User: The target is desulfoferrodoxin from the Terrabacteria group.

Target sequence: MKELKFKKCMICGTVVEVLEGNGKLICCGQEMTELVPNSVDASFEKHVPTYEVEGNNIRAKVNHVMESDHYIEWIIVQTEKQVYKVNLKPGDVPELVAPYEKGSIIYAYCNKHGVWKKEVE

Starting nanobody, numbered sequentially along the chain: QVQLVETGGGLVQPGGSLRLSCTASGFSISFKDMNWVRQAPGKGLEWLSSIFSDDDETLYADSVKGRFTISRDNAKNTLYLQMNSLQPDDTAVYFCAKLPHGRNDDNPVYWGQGTQVTVSS

The predicted pose of the binder on its target:
């Protein structure tokens, strides 16, 4: 299963997912920055998603503040054939329920600290 | 009235160091994420570094990681960029900026007027 790729323009804050291809993406006159999961020197406990198995589902969570200037903007669960996404706003509970599949990948995006991931075992 | 004023640019030999300052007025940098951005001659903008208001964590572009250090002195309302091991490709106008992040960020964008850094033999 191919991991999802995300890029961000650090000038204007635009975030994209690259569905296919290896082209150079330009925003604000600059090549967009790849958001490499788990690469930022920040608290892993507050950024790496966790999950609990609930029957045939998982409940993905992020132990993070949800404040207007610092929050998790979205969570994704990627299975072999499906992608489940929740868009979040400040004050939301940062959780996503998705089907349980071993080998799925959970992604979370913090508007300050980038993308973080956890594999489902 | 909001103003950002950069100082400390100049001419330096390759391998040299400079420290840039950015003094803010009309707002407190202690409550805002702050950035350094540069523009080389004939090129687009290049984001270099961010420092976050809530935890003082920092991000760096790969092109400057390990050579440049962003910091701030909240008492002086001043942002700094320490630049070491400068090379001719670092020649640019350097700006400090308050840039958007997150889709719920409705704060104004602010730019300084820039300071010239020239690295040549």

Reply: All structures and outcomes here are computed predictions, judged at the interface, rather than measurements.

User: What does the first step, F52Y/D54H in CDR2, do?

Reply: Predicted affinity falls sharply, so the starting design remains the parent. Binder Phe52 rests against target Lys112 and His113, while binder Asp54 forms a salt bridge with that lysine and a hydrogen bond with target His70. The variant adds a hydroxyl and removes a negative charge, but cannot be placed reliably, leaving its contacts unknown.

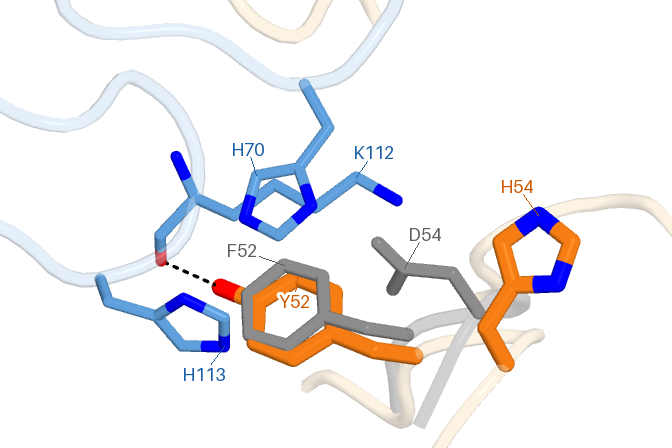
F52Y/D54H near target His70, Lys112 and His113, with old side chains gray, new ones orange and target residues blue. Dashes in these pictures mark polar contacts in a single prediction; some don't hold up in repeat predictions, and the text doesn't count them.

User: What about H101N in CDR3?

Reply: The modelled interface improves, and this becomes the parent. Binder His101 leans on target Lys112, whereas Asn101 hydrogen-bonds to target Asn111 and the backbone of target Asp69. A small amide seems to suit this polar patch. Binder Arg103 also gains a backbone hydrogen bond to target Tyr71.

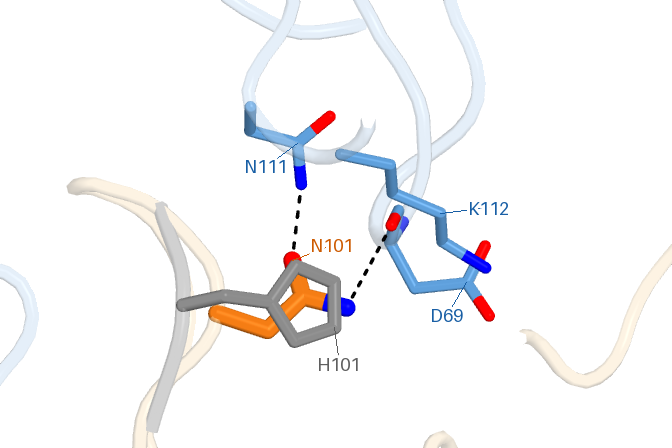
H101N beside target Asp69, Asn111 and Lys112.

User: And P100Y, next door?

Reply: It ranks about the same and is not kept. Binder Pro100 and its tyrosine replacement both touch target Cys12, so the larger ring apparently adds little.

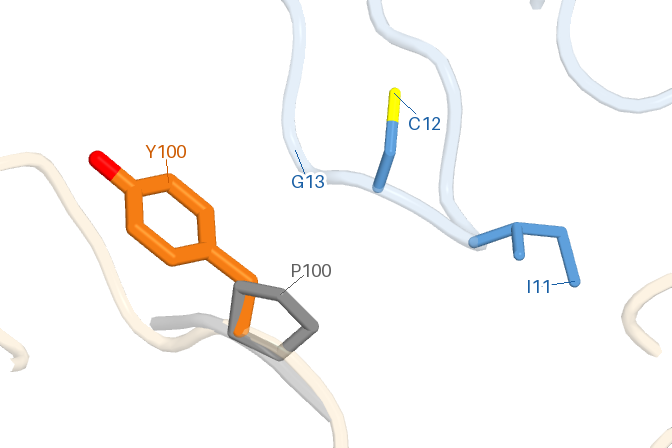
P100Y with target Ile11, Cys12 and Gly13.

User: How does N101L fare?

Reply: It ranks worse, so binder Asn101 stays. Leucine contacts target Lys112 but loses the hydrogen bonds to target Asp69 and Asn111, and the CDR3 backbone loses its bonds to target Tyr71. Since the two side chains are similar in size, polarity probably matters here.

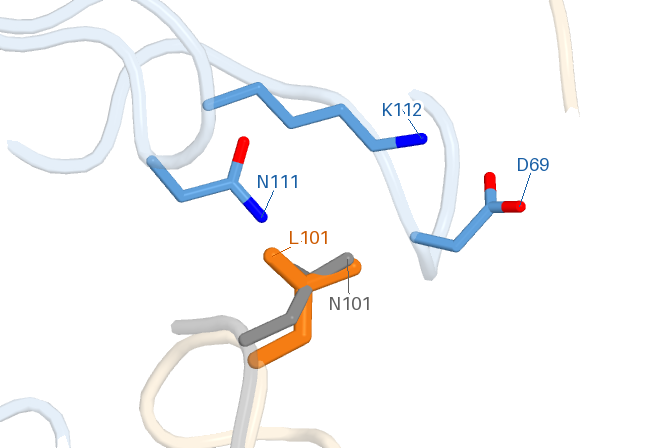
N101L among target Asp69, Asn111 and Lys112.

User: What happens with L59M in CDR2?

Reply: The modelled interface deteriorates markedly, and the change is dropped. Binder Leu59 sits against target Val40, while methionine only grazes target Met10 and Lys112. Being hydrophobic does not seem to be enough without the matching shape.

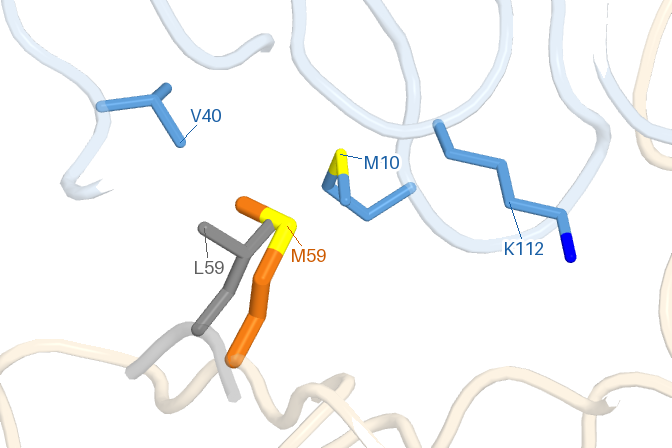
L59M near target Met10, Val40 and Lys112.

User: And F52R?

Reply: Predicted affinity falls, so binder Phe52 remains. Arginine still lies against target Lys112 and hydrogen-bonds to its backbone, but gives up the ring's contact with target His113. The new bond apparently does not repay that loss.

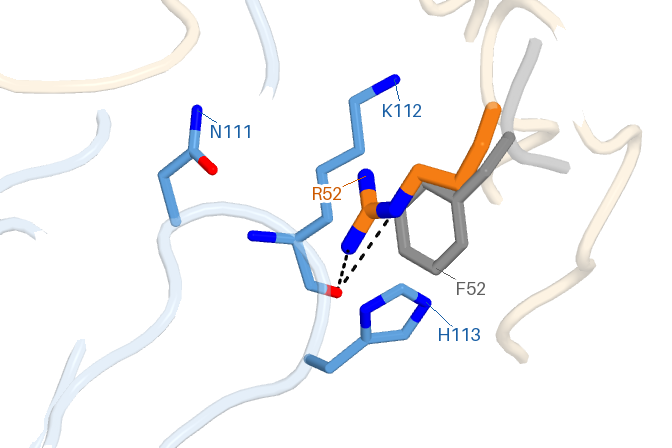
F52R beside target Asn111, Lys112 and His113.

User: What does D54L/P100F do?

Reply: It ranks far worse and is discarded. No dependable binding geometry emerges. Leucine cannot reproduce binder Asp54's polar bonds to target His70 and Lys112, a plausible cause, although this step does not separate it from placing phenylalanine where proline meets target Cys12.

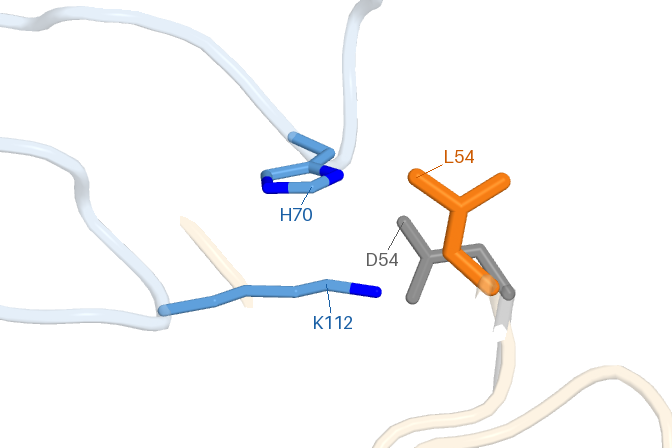
D54L with target His70 and Lys112.

User: How about L99Y/N101D, both in CDR3?

Reply: The pair is computed to be strongly unfavorable, and the parent stands. Binder Leu99 normally meets target Ile11, and binder Asn101 bonds to target Asp69 and Asn111. Extra bulk, or a negative charge near that aspartate, might interfere, but the variant's placement is too uncertain to tell.

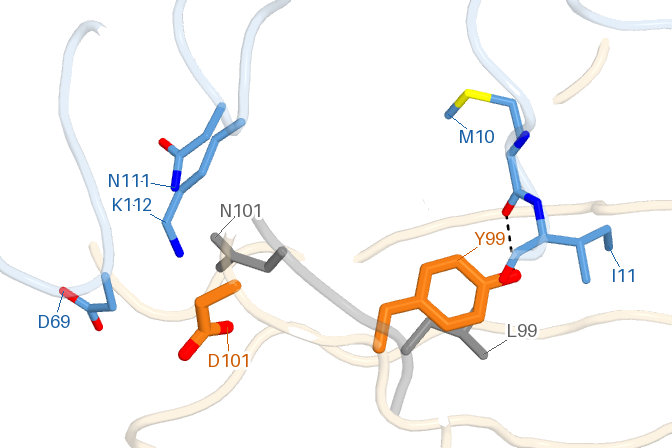
L99Y/N101D near target Met10, Ile11, Asp69, Asn111 and Lys112.

User: What does F52Y do alone?

Reply: Predicted affinity falls steeply, and the change is rejected. With just one added hydroxyl, the complex can no longer be modelled with confidence. The spot binder Phe52 occupies against target Lys112 and His113 may not accommodate a polar tip.

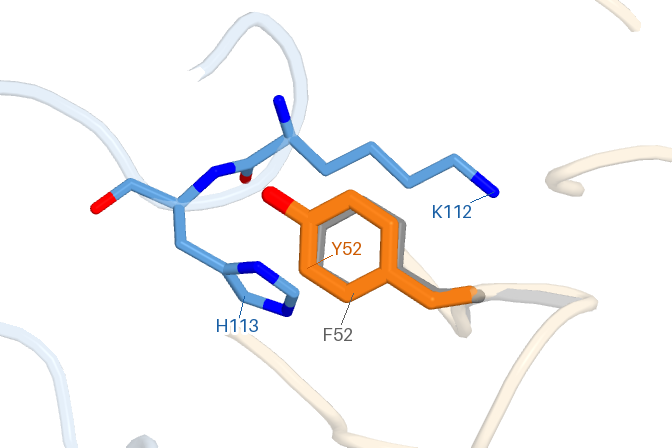
F52Y laid onto the parent's pose, beside target Lys112 and His113.

User: And I29F in CDR1?

Reply: It ranks better and becomes the parent. Neither side chain touches the target consistently, but binder Asn101 gains hydrogen bonds to target Lys8 and the backbone of target Asn111. The ring may act indirectly by adjusting the binder's loops.

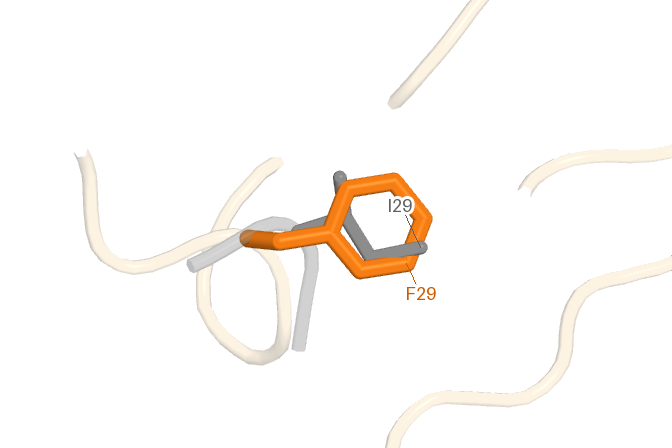
I29F, with no target residue close enough to draw.

User: What about L59V?

Reply: This is computed to be unfavorable, so binder Leu59 stays. Valine merely brushes target Val40 and Lys112. One carbon shorter, it probably lacks the reach that lets leucine settle against target Val40.

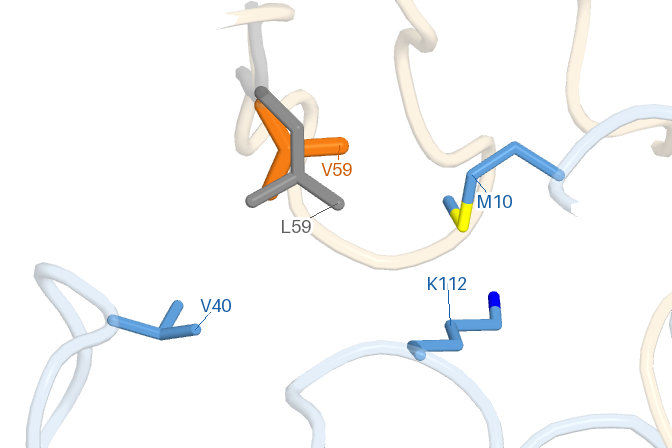
L59V with target Met10, Val40 and Lys112.

User: How does F52E/N101L fare?

Reply: The modelled interface deteriorates greatly, and neither change is kept. Binder Glu52 trades aromatic packing for a hydrogen bond to target His113. Binder Leu101 touches target Asp69 but loses the bonds to target Lys8 and Asn111. Binder Asp54 also loses its bond to target His70. Both changes may contribute.

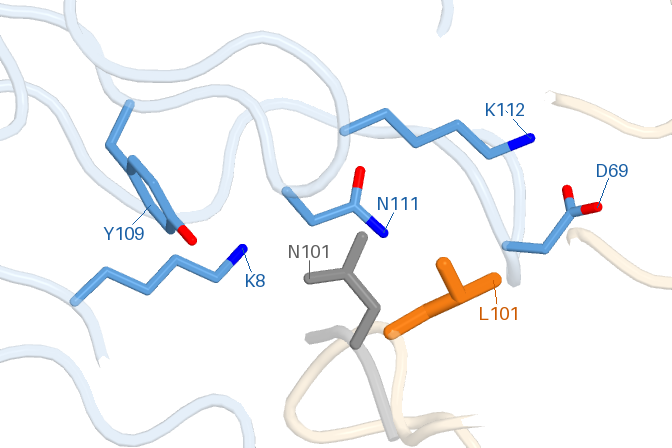
N101L near target Lys8, Asp69, Tyr109, Asn111 and Lys112.

User: And F52R on the parent that carries binder Phe29?

Reply: It ranks far worse, leaving the parent in place. Arginine again bonds to the backbone of target Lys112 and forfeits contact with target His113. Binder Asn101 also returns to its earlier bonding pattern, losing target Lys8, which may explain the larger penalty.

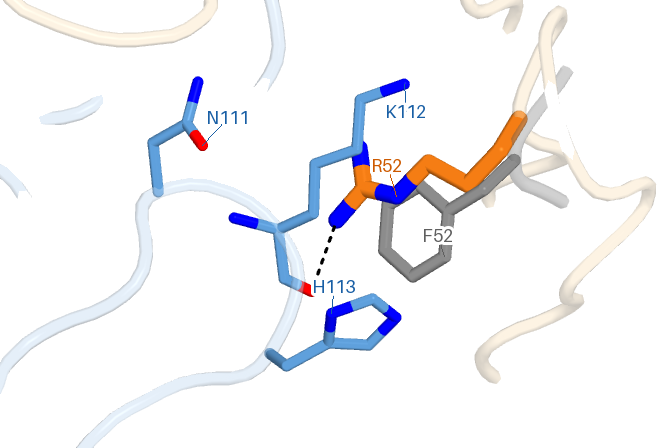
F52R among target Asn111, Lys112 and His113.

User: What does N101S/D106K do in CDR3?

Reply: Predicted affinity rises, and both changes pass into the parent. Binder Ser101 keeps a hydrogen bond from its backbone to target Asn111 but lacks asparagine's other bonds, including that to target Lys8. Binder position 106 reverses charge, with no persistent target contact before or after. The contacts do not explain the gain, and neither change can be credited alone.

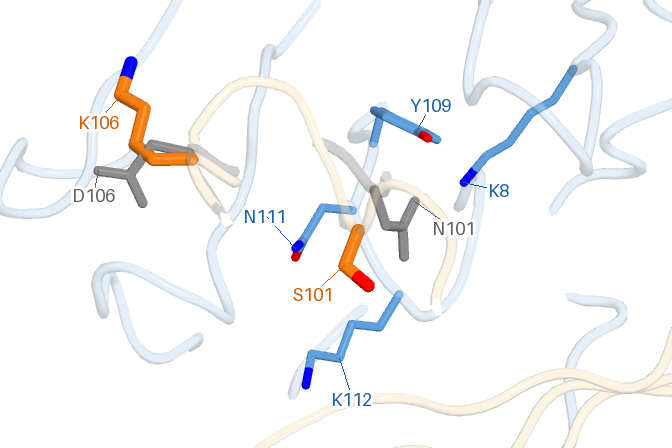
N101S/D106K with target Lys8, Tyr109, Asn111 and Lys112.

User: How about D33R/S101L?

Reply: The combination is computed to be highly unfavorable and is set aside. In CDR1, binder Asp33 forms a salt bridge with target Lys112, whereas arginine, positive like the lysine, finds no lasting partner. Binder Leu101 meets target Asp69 instead of bonding to target Asn111. Packing against target His113 and Val40 is also lost, suggesting a wider disturbance.

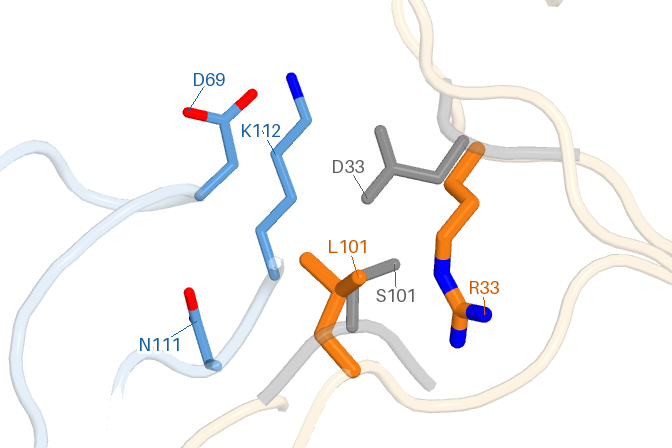
D33R/S101L near target Asp69, Asn111 and Lys112.

User: And F29L?

Reply: It ranks worse, so binder Phe29 is retained. Neither residue steadily contacts the target, so the contacts offer no explanation. Phenylalanine outranks both isoleucine and leucine here, perhaps through packing within the nanobody.

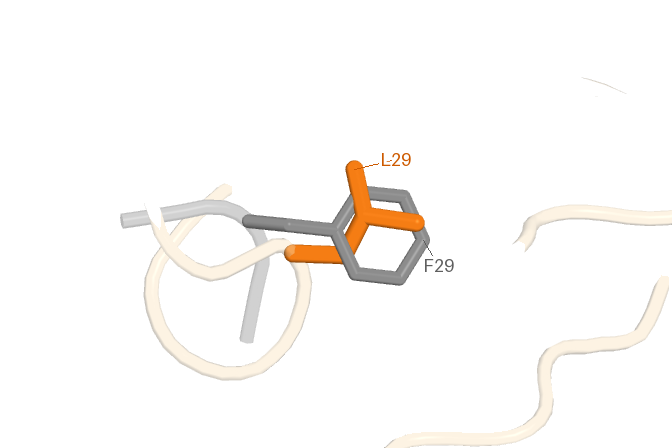
F29L, with no target residue near enough to show.

User: What happens with R103E in CDR3?

Reply: Predicted affinity is essentially unchanged, and the parent stays. Binder Arg103 forms a salt bridge with target Glu73 and bonds to the backbones of target Glu73 and Leu88. Glutamate loses these and brings like charges together, yet keeps the hydrogen bond from its own backbone to target Glu73. That bond may matter more than the side chain.

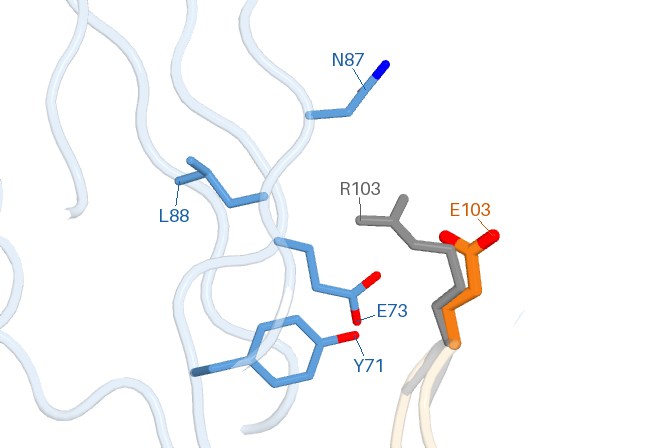
R103E beside target Tyr71, Glu73, Asn87 and Leu88.

User: Which design ranks best overall?

Reply: The one carrying I29F/H101S/D106K, which ranks far better than the start and has a confidently predicted interface.

Its sequence: QVQLVETGGGLVQPGGSLRLSCTASGFSFSFKDMNWVRQAPGKGLEWLSSIFSDDDETLYADSVKGRFTISRDNAKNTLYLQMNSLQPDDTAVYFCAKLPSGRNDKNPVYWGQGTQVTVSS

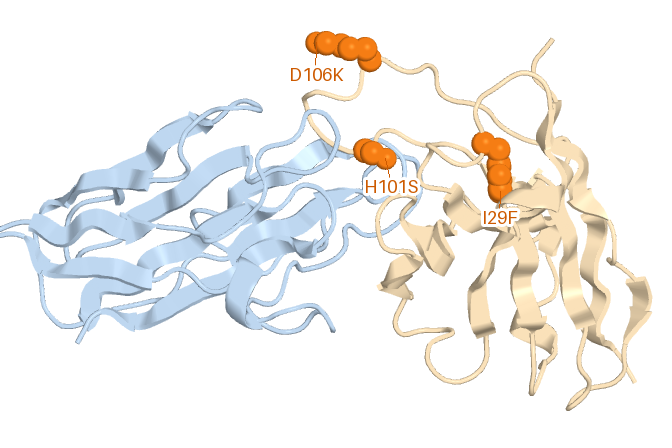
The final complex, with the target pale blue, the binder pale orange and side chains that differ from the start as orange spheres.

User: What does this target want from a binder?

Reply: The predictions favor surrounding target Lys112 with the binder's acidic Asp33 and Asp54 and the plain aromatic ring of Phe52, which also meets target His113. They favor leucine at binder position 59, against target Val40. The modelled interface also has binder Val37, Leu45, Leu99 and Trp111 around target Ile11, binder Trp47 against target Met10, and CDR3 backbone bonds to target Tyr71 and Glu73.

Elsewhere on the binder, they favor a small, neutral polar residue at 101 and phenylalanine at 29, with Ser101 and Lys106 supported only as a pair. Tyr100 and Glu103 are tolerated. They argue against tyrosine or arginine at 52, methionine or valine at 59, and leucine at 101. Replacing Asp33, Asp54 or Leu99, or introducing Glu52 or Asp101, also looks risky, though that evidence comes only from combined changes.